Engineer: Our target is a galectin from Spodoptera, and the site poses a mixed chemical problem. Arginines, a lysine and histidines sit beside acidic residues, with greasy proline, valine and phenylalanine between them. A binder has to pair the charges and also cover the nonpolar surface. We start from a two-helix minibinder of 65 residues.

Target, galectin from Spodoptera: MYTTIMNPGTPSTIAIPGGIFPGQIIRFKGSTPLAARRFGIDFQYNKNIAFHFNPRFTDGHIVRNHYISGLWGNEETSGGLPLTRGSSFEIVFVCHYDRFKVMLNGEHFTDFMHRVPFHRITHIDVSHDVIIDEIDFEGTPPPKDYLSNDAEGVCGPY
Starting binder: FLADLPPDPDDERYAEDVRTYRRMVRIANELDRIAAERGDEEALEAIDRLFEVIEEVRQRLAAAQ

Predicted starting complex, target first:
């Protein structure tokens, strides 16, 4: 399946077509202003953030965290900030059974282990100093009995 | 980035524990999918508690030296 959302604006909240599933690829193409301080891509359900992805140019790292029941969890900040202010970028999120994989400009950046069930996620919020040109939703939901068949050790390169 | 993990790539016990952790996450997510499809709020609450335990396991694995 393949769905594209063009120029959603910032800030914006986007319903995820078909929901989140293992093997799904979500691709953001965009840029930042030259004076960008920070921006956010949040995977949300209700008032919660299952996965907060927050490049902070002023701090020199990308914060990853969750926000559940009014409380932030422990920040992950490793890997630096391999994005350049004022430049175009591609950020790719790949949902796996146990984690999100994140690629920046074609290079693996980090894994974020699921802290809440990924099936809860319903929306993406895009915020602050970013311009999103498009969001691509790619992939086919696995069969309902994928626990019996779809161990990562027996399927393709991922 | 798994910088907190022990530097011993031949530690079979640790590798098995990581694989077990990953299986627990996969099973818990499938249970969540089923409960959500059924609108089973009690099951969803139980799965929230399960993910709290799973996160404790992850933290212990990350702290293993």
């Amino acid at each position: 399946m393949y769905t594209t959302i063009m120029n959603p604006g910032t800030p914006s909240t986007i319903a995820i077509p078909g929901g989140i599933f293992p093997g799904q690829i979500i691709r953001f193409k965009g840029s930042t202003p030259l004076a960008a301080r920070r921006f956010g891509i949040d995977f949300q359900y209700n008032k919660n953030i299952a996965f907060h992805f927050n490049p902070r140019f002023t701090d020199g790292h990308i914060v990853r965290n969750h926000y559940i029941s009014g409380l932030w969890g422990n920040e992950e900040t490793s890997g630096g900030l391999p994005l350049t202010r004022g430049s175009s970028f591609e950020i790719v999120f790949v949902c796996h059974y146990d984690r999100f994989k994140v690629m920046l400009n074609g290079e693996h950046f980090t894994d974020f282990m699921h802290r809440v069930p990924f099936h809860r996620i319903t929306h993406i919020d895009v915020s602050h100093d970013v311009i999103i040109d498009e969001i691509d939703f790619e992939g086919t939901p696995p069969p309902k009995d994928y626990l019996s068949n779809d161990a990562e050790g027996v399927c393709g390169p991922y | 980035f798994l910088a907190d993990l022990p530097p011993d790539p031949d530690d079979e016990r640790y590798a098995e524990d990581v694989r077990t952790y990953r299986r627990m996450v996969r099973i818990a997510n499938e249970l969540d999918r089923i409960a959500a499809e059924r609108g089973d709020e009690e099951a969803l609450e139980a799965i929230d508690r399960l993910f709290e335990v799973i996160e404790e396991v992850r933290q212990r694995l990350a702290a293993a030296q």

What does the starting binder do there?

Analyst: All of this is modelled: the structures and the outcomes are computer predictions, and no experiment has checked them. In the model, helix 1 of the binder places Arg22 in a salt bridge with target Asp98, Arg26 against Tyr97, Asn29 on Phe118 and Asp32 in a salt bridge with Arg120. On helix 2, Asp48 also pairs with Arg120, Phe51 covers Val116 and Pro117, and Glu55 and Arg58 lie near Arg115 and Met113.

Engineer: Trial 1 makes two replacements on helix 1, Arg26→Leu and Asp32→Gln. Arg26 rests on target Tyr97, while Asp32 touches Pro117 and pairs with Arg120. What happens?

Analyst: Together they are predicted to impair binding, so the starting design remains the template. The model no longer finds a placement it trusts, so no new contacts can be read. A likely reason is charge: Gln is neutral and cannot form a salt bridge with Arg120.

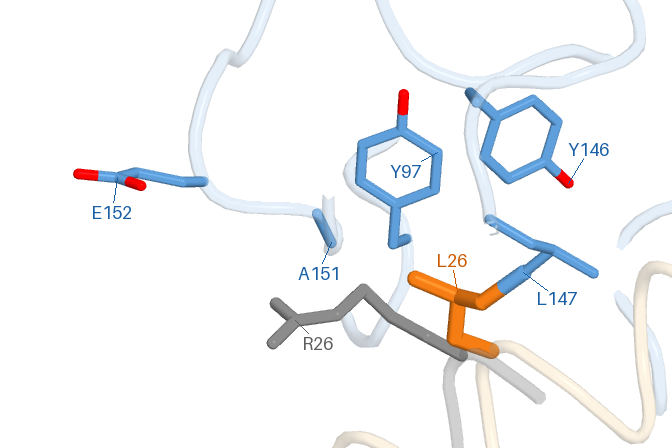
Close-up of Arg26→Leu, with the old side chain in gray, the new one in orange and target residues Tyr97, Tyr146, Leu147, Ala151 and Glu152 in blue. Throughout, dashed lines are the polar contacts of just the one model drawn; the text follows the consensus of the predictions, so the two can differ.

Engineer: Trial 2 goes to places with no steady target contact: Phe1→Leu in the loop at the start of the chain, and Tyr14→Phe on helix 1. Can they matter?

Analyst: Predicted binding is improved, and both replacements enter the template. Neither Leu1 nor Phe14 gains a steady contact with the target, so the contacts do not explain the gain.

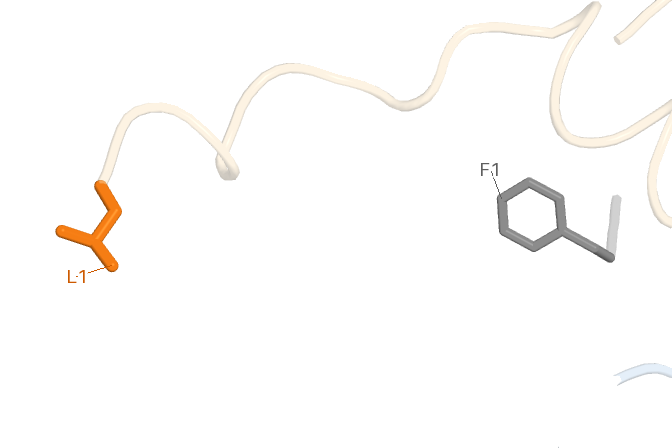
Close-up of Phe1→Leu, with the old binder laid onto the new pose and no target residue close enough to draw.

Engineer: Trial 3 pairs Arg33→Asp on helix 1 with Arg58→Phe on helix 2. In the template, Arg33 lies against target His119, Lys144 and Tyr146. Arg58 forms a salt bridge with Glu76, though it also sits near the like-charged Arg115.

Analyst: A large predicted loss follows, and the template stands. The binder has no dependable position in the model. Phe58 is uncharged and cannot replace the salt bridge to Glu76, which may be part of the cause; the pair does not show how much each replacement contributes.

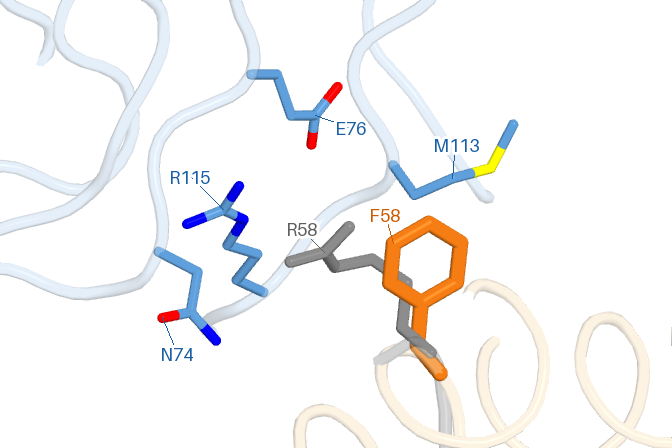
Close-up of Arg58→Phe, laid onto the earlier design's pose, with target residues Asn74, Glu76, Met113 and Arg115.

Engineer: Trial 4 tries Arg58→Phe again, now with Ala15→Pro on helix 1. Ala15 has no steady target contact. Does the new partner change the picture?

Analyst: Predicted affinity decreases sharply again, and neither replacement is kept. The pose shifts: Phe58 finds no steady contact, Ile27 leaves Leu147, and Phe51 gains His114. Besides the lost charge at 58, proline tends to disrupt a helix, so either replacement could be responsible.

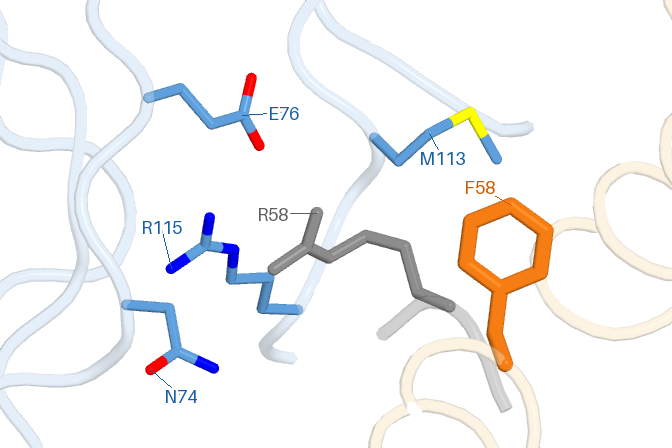
Close-up of Arg58→Phe in this second pairing, with target residues Asn74, Glu76, Met113 and Arg115.

Engineer: Trial 5 keeps the positive charge at 26 with Arg26→Lys, and adds Ile47→Leu on helix 2. Arg26 lies on Tyr97; Ile47 only grazes Pro117 and Arg120.

Analyst: The pair is expected to hurt binding, so the template is unchanged. Lys26 has no steady contact, and Leu47 only grazes Arg120. The pose moves: Asp48 reaches Tyr45 and Ile68 and Gln59 touches Asn74, but Tyr21 leaves Met113 and Val25 leaves Asp98. Perhaps positive charge alone is not enough at 26, since Lys has a smaller head group than Arg.

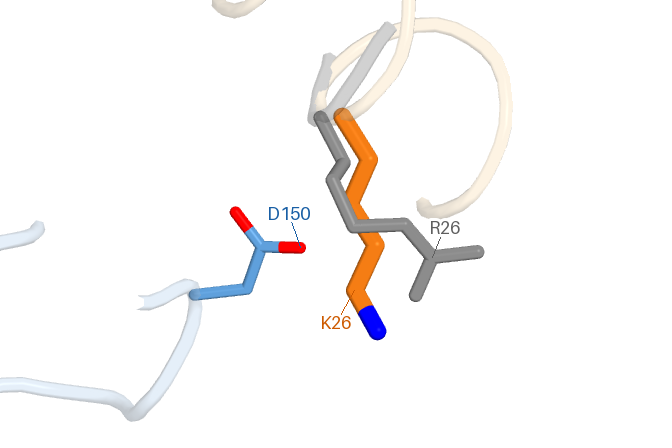
Close-up of Arg26→Lys, with the old binder laid onto the new pose and target residue Asp150.

Engineer: Trial 6 is greasier: Asp32→Leu and Leu44→Phe. Asp32 touches Pro117 and Arg120 and holds its salt bridge to Arg120. Leu44, on helix 2, hydrogen-bonds to Arg120 through its own backbone.

Analyst: This brings a large predicted loss, and both replacements are dropped. No reliable pose emerges. Leu32 might suit Pro117, but it leaves the charge of Arg120 unanswered, a plausible part of the problem. The effect of Phe44 cannot be separated.

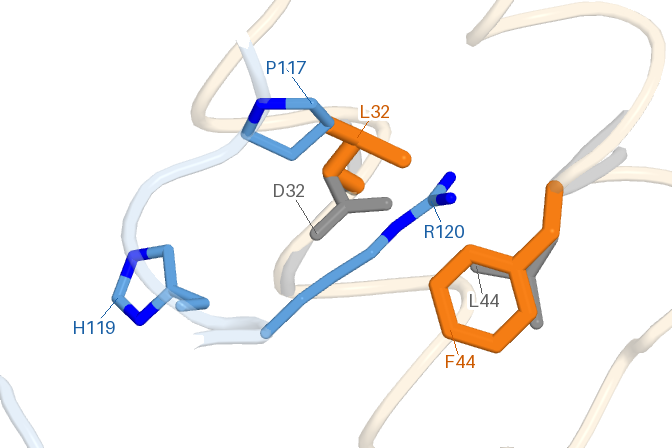
Close-up of Asp32→Leu and Leu44→Phe, laid onto the earlier design's pose, with target residues Pro117, His119 and Arg120.

Engineer: Trial 7 trims two side chains, with Glu30→Ala on helix 1 and Ile47→Ala on helix 2. Glu30 lies against Tyr146 and Leu147; Ile47 makes its glancing contact with Pro117 and Arg120.

Analyst: Predicted binding is essentially unchanged, and the template stays as it is. Ala30 has no steady contact and Ala47 only brushes Arg120. The binder also adopts a different pose, so the tie does not prove that either original side chain is idle.

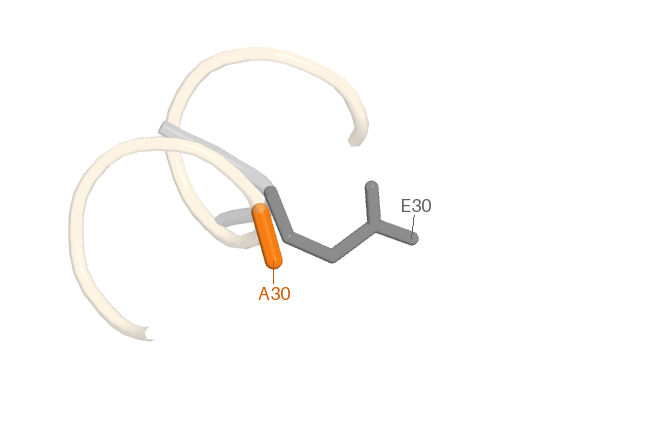
Close-up of Glu30→Ala, with the old binder laid onto the new pose and no target residue close enough to draw.

Engineer: Trial 8 alters both acids facing Arg120: Asp32→Asn removes a charge, and Asp48→Glu keeps the charge on a longer side chain.

Analyst: Predicted affinity falls far below the template's, which is retained. The model gives no trustworthy pose. Losing the charge at 32 is the likelier cause, since Glu48 can still pair with arginine, but this trial does not isolate it.

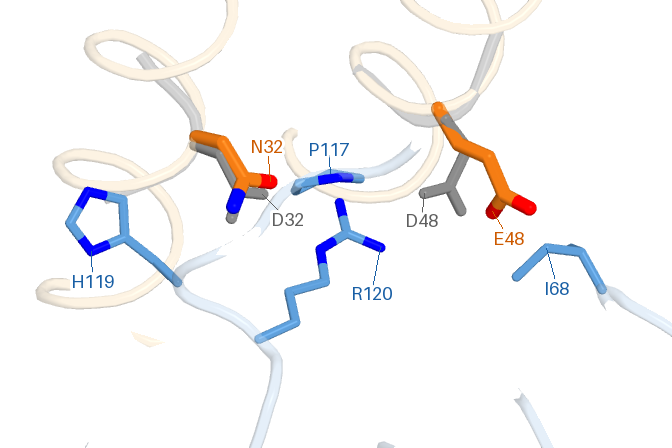
Close-up of Asp32→Asn and Asp48→Glu, laid onto the earlier design's pose, with target residues Ile68, Pro117, His119 and Arg120.

Engineer: Trial 9 puts acids at the far part of helix 2: Arg58→Asp and Gln59→Glu. Arg58 pairs with Glu76, and Gln59 hydrogen-bonds to Asn74. Could Asp58 profit from nearby Arg115?

Analyst: The prediction is a steep loss, and the template holds. No confident placement shows Asp58 using Arg115. Both replacements add negative charge near Glu76, so repulsion is a reasonable suspicion.

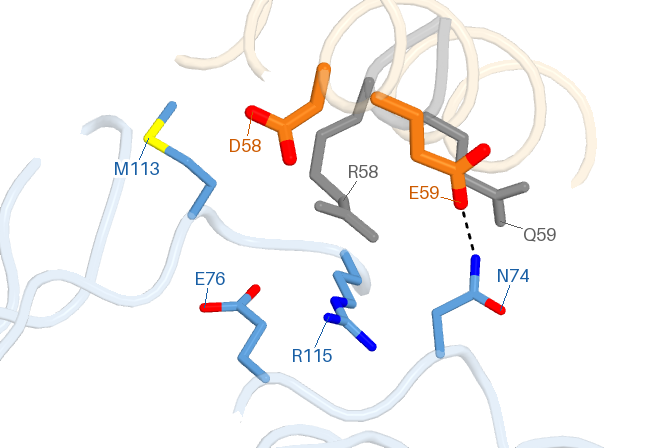
Close-up of Arg58→Asp and Gln59→Glu, with target residues Asn74, Glu76, Met113 and Arg115.

Engineer: Trial 10 enlarges two valines slightly: Val25→Ile on helix 1, which touches Asp98 and His114, and Val57→Ile on helix 2, which has no steady target contact.

Analyst: The pair is predicted to improve binding, and both replacements join the template. Ile25 keeps Asp98 and His114 and adds Met113, while Arg26 gains Asp98 and Ile27 loses Leu147. The extra nonpolar bulk at 25 probably helps cover Met113. Ile57 still has no steady contact, so its share is unknown.

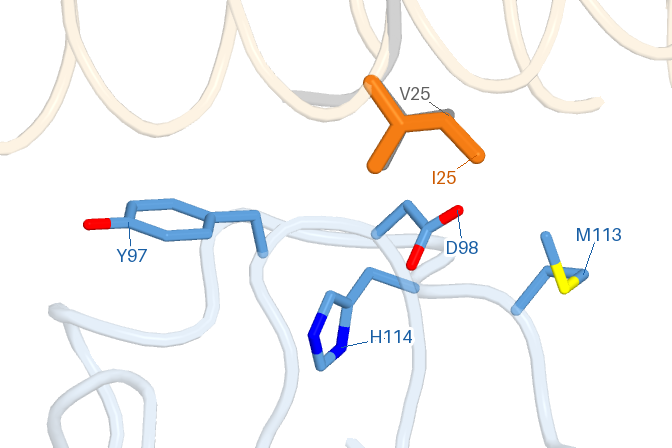
Close-up of Val25→Ile, with target residues Tyr97, Asp98, Met113 and His114.

Engineer: Trial 11 reverses one of those with Ile25→Val and adds Arg33→Lys. Ile25 covers Asp98, Met113 and His114; Arg33 lies on His119 and near like-charged Lys144.

Analyst: Predicted binding is reduced, so Ile25 and Arg33 stay. In a shifted pose, Val25 only grazes Val154. Lys33 keeps His119 and meets Pro157, but Arg22 and Arg26 leave Asp98, and Glu37 loses its salt bridge with Lys144. The smaller Val25 may cover less surface, though Lys33 could contribute too.

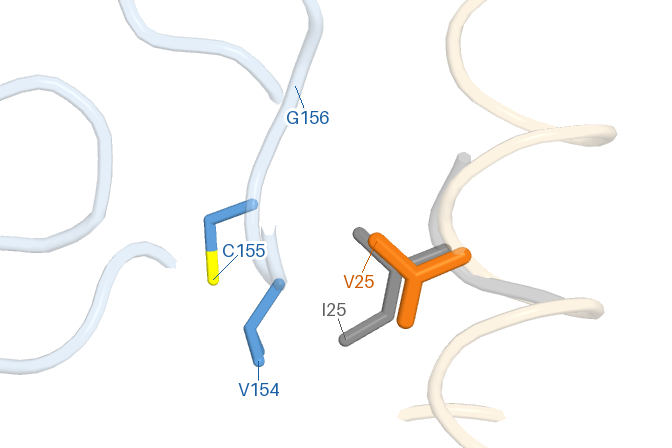
Close-up of Ile25→Val, with the old binder laid onto the new pose and target residues Val154, Cys155 and Gly156.

Engineer: Trial 12 makes two modest changes on helix 2. Phe51→Tyr adds a hydroxyl where Phe51 covers His114, Arg115, Val116 and Pro117. Glu55→Gln removes the charge that pairs with Arg115.

Analyst: Modest as they look, they carry a large predicted penalty, and the template is kept. The model cannot settle the complex. Tyr51 brings a polar group to a largely nonpolar contact, and Gln55 cannot form a salt bridge; either might matter.

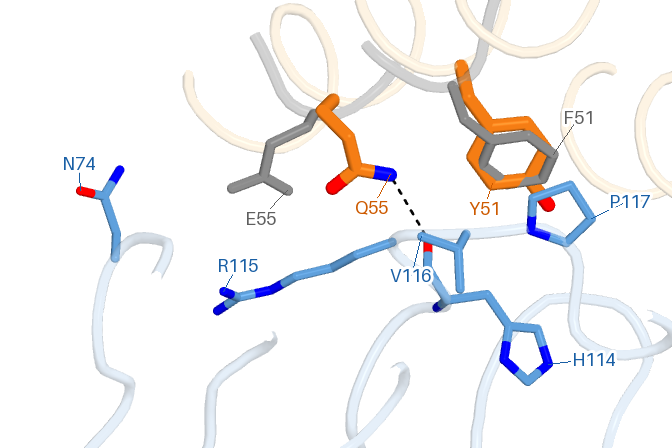
Close-up of Phe51→Tyr and Glu55→Gln, with target residues Asn74, His114, Arg115, Val116 and Pro117.

Engineer: Trial 13 tests Asn29→Phe on helix 1 and Gln59→Ser on helix 2. The Asn29 side chain hydrogen-bonds to the backbone of Phe118, and its own backbone bonds to His119. Gln59 bonds to Asn74.

Analyst: Binding is predicted to suffer badly, and neither replacement is retained. Phe29 does find contacts, on His114, Arg115, Val116 and Pro117, and Ser59 keeps its bond to Asn74. But the pose shifts, and Arg22 loses Asp98. Phe's nonpolar side chain cannot make Asn's hydrogen bond, which may outweigh the added greasy contact.

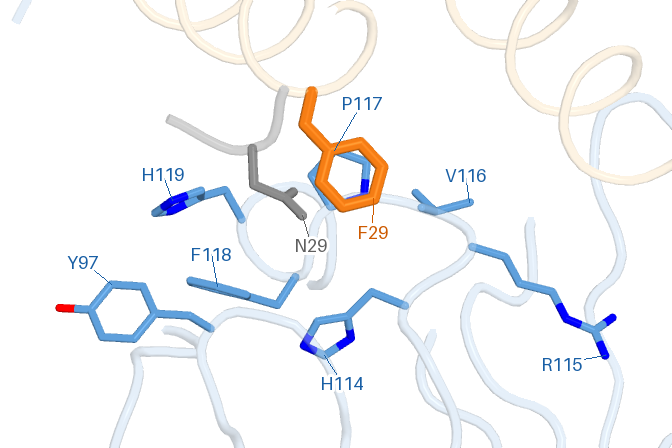
Close-up of Asn29→Phe, with target residues Tyr97, His114, Arg115, Val116, Pro117, Phe118 and His119.

Engineer: Trial 14 combines Asp32→Trp with Arg58→Leu, so each replaces a salt-bridging residue, one facing Arg120 and the other Glu76, with a largely nonpolar one.

Analyst: The predicted loss is large, and the template does not move. Once more there is no pose to rely on. Removing two charge partners at once is the simplest explanation, although the trial cannot rank them.

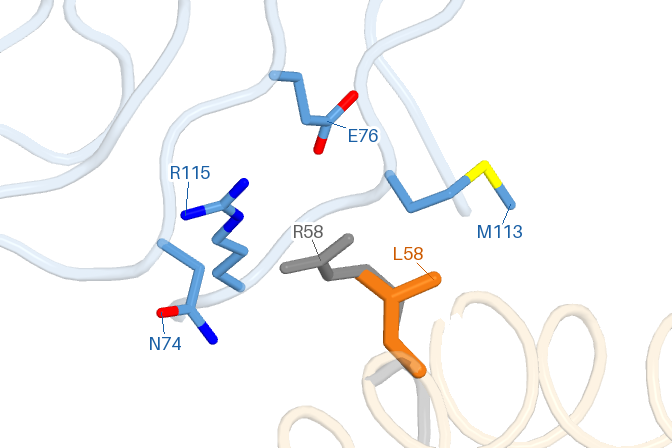
Close-up of Arg58→Leu, laid onto the earlier design's pose, with target residues Asn74, Glu76, Met113 and Arg115.

Engineer: Trial 15 offers Ile25→Arg, a possible partner for Asp98, and Asp48→Tyr, which gives up the salt bridge to Arg120. Ile25 currently covers Asp98, Met113 and His114.

Analyst: Predicted affinity decreases by a wide margin, and both originals remain. No pose is reliable enough to show Arg25 meeting Asp98. Arg is a poor substitute for Ile against Met113, and Tyr48 lacks the negative charge, so both changes are suspects.

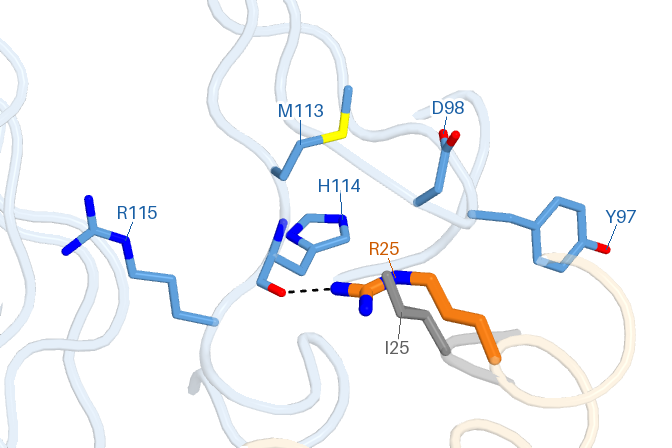
Close-up of Ile25→Arg, with target residues Tyr97, Asp98, Met113, His114 and Arg115.

Engineer: Trial 16 returns to Asp48→Glu, this time with Ile47→Val. Asp48 has its salt bridge with Arg120, and Ile47 grazes Pro117 and Arg120.

Analyst: There is a predicted gain, and both replacements become part of the template. Glu48 keeps the salt bridge and also lies against Arg120, consistent with a longer acidic side chain offering more contact. Val47 makes the same glancing contacts as before, so its contribution is unclear.

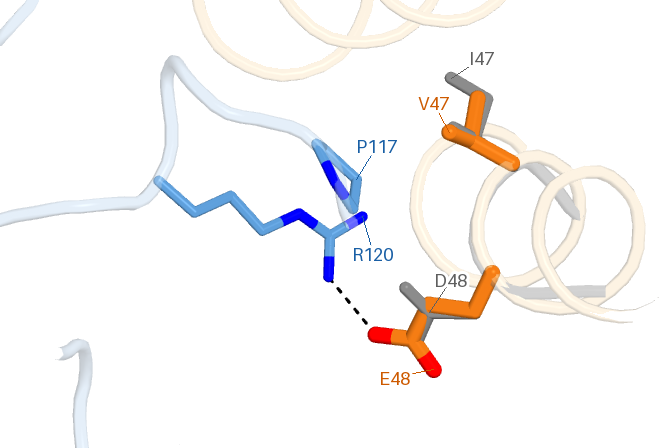
Close-up of Asp48→Glu and Ile47→Val, with target residues Pro117 and Arg120.

Engineer: With Glu48 in place, trial 17 asks about Asp32→Asn again, alongside Glu37→Ser. Asp32 pairs with Arg120, and Glu37, also on helix 1, pairs with Lys144.

Analyst: It is still expected to hurt, and severely; the template survives. Asn32 keeps its contacts with Pro117 and Arg120 and even hydrogen-bonds to Arg120, while Arg22 gains Met113. Ser37 has no steady contact. Two salt bridges are gone, and a neutral hydrogen bond probably does not make up for them.

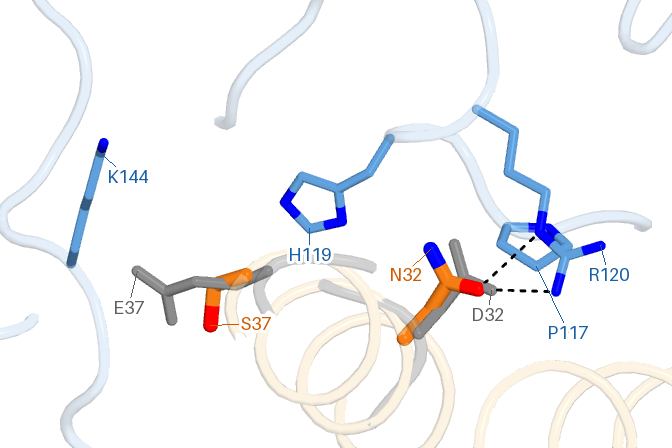
Close-up of Asp32→Asn and Glu37→Ser, with target residues Pro117, His119, Arg120 and Lys144.

Engineer: Trial 18 tries another large aromatic, Asn29→Trp, together with the reversal Glu48→Asp. Asn29 bonds to the backbone of Phe118, and Glu48 both touches and pairs with Arg120.

Analyst: Predicted binding is much reduced, so Asn29 and Glu48 stay. The model yields no firm pose. Trp is far bulkier than Asn and may not fit there; the shorter Asp48 may add to the loss.

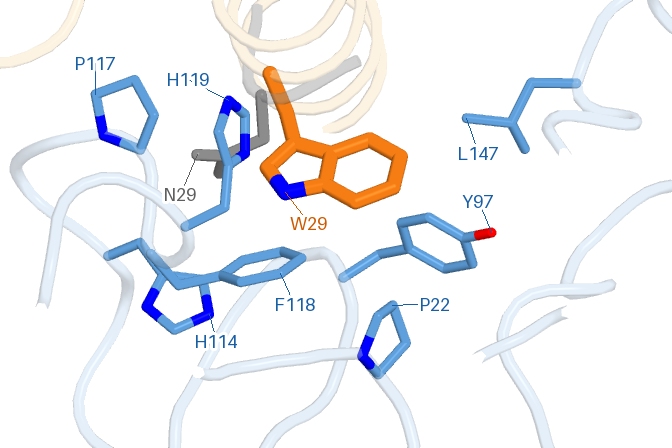
Close-up of Asn29→Trp, with target residues Pro22, Tyr97, His114, Pro117, Phe118, His119 and Leu147.

Engineer: Trial 19 neutralizes two acids on helix 2, Glu48→Ser and Glu55→Gln. Glu48 pairs with Arg120, and Glu55 lies on Arg115.

Analyst: The pair is predicted to impair binding, and the template keeps both acids. Ser48 still hydrogen-bonds to Arg120, and Gln55 still rests on Arg115. What disappears is the negative charge opposite Arg120, a likely contributor.

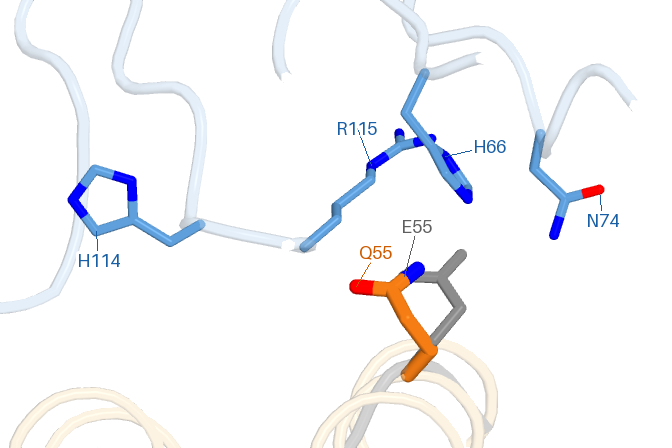
Close-up of Glu55→Gln, with target residues His66, Asn74, His114 and Arg115.

Engineer: Which design finishes as the best, and how does it differ from the start?

Analyst: It is the template from trial 16, with Leu1, Phe14, Ile25, Val47, Glu48 and Ile57. Its predicted binding is far better than the starting design's, and its modelled interface is confident.

Final binder: LLADLPPDPDDERFAEDVRTYRRMIRIANELDRIAAERGDEEALEAVERLFEVIEEIRQRLAAAQ

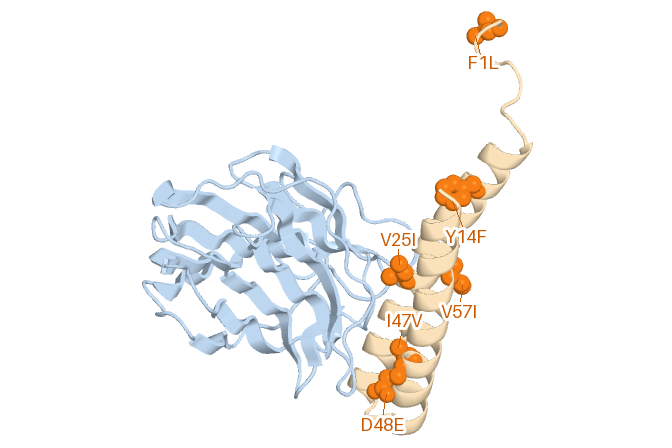
The whole final complex, with the target in pale blue, the binder in pale orange and the side chains that differ from the start as orange spheres.

Engineer: So what does this target want from a binder?

Analyst: The predictions favor acids facing Arg120. At 32, Asp outdoes every neutral replacement tried, though each came with a partner. At 48, Glu looks best, and its gain arrived with Val47. Arg58 seems worth keeping for Glu76, since Phe, Leu and Asp all coincide with large losses.

Between the charges, position 25 favors a medium-sized nonpolar side chain, with Ile ahead of Val and Arg. Phe51 suits the Val116 and Pro117 surface, and its one replacement, Tyr, did poorly alongside Gln55. Asn29 appears to need a compact polar side chain that bonds to the Phe118 backbone; avoid large aromatics there. Arg is favored at 26 over Leu and Lys, and at 33 over Asp and Lys, again with partners clouding the cause.

Keep Glu37 for Lys144 and Glu55 beside Arg115 as cautious choices, because neither was tested alone. Position 47 tolerates some variation. The gain with Leu1 and Phe14 is a reminder that contacts do not explain everything. Above all, the predictions warn against trading a paired charge for grease, or assuming that a surviving hydrogen bond makes up for a lost salt bridge.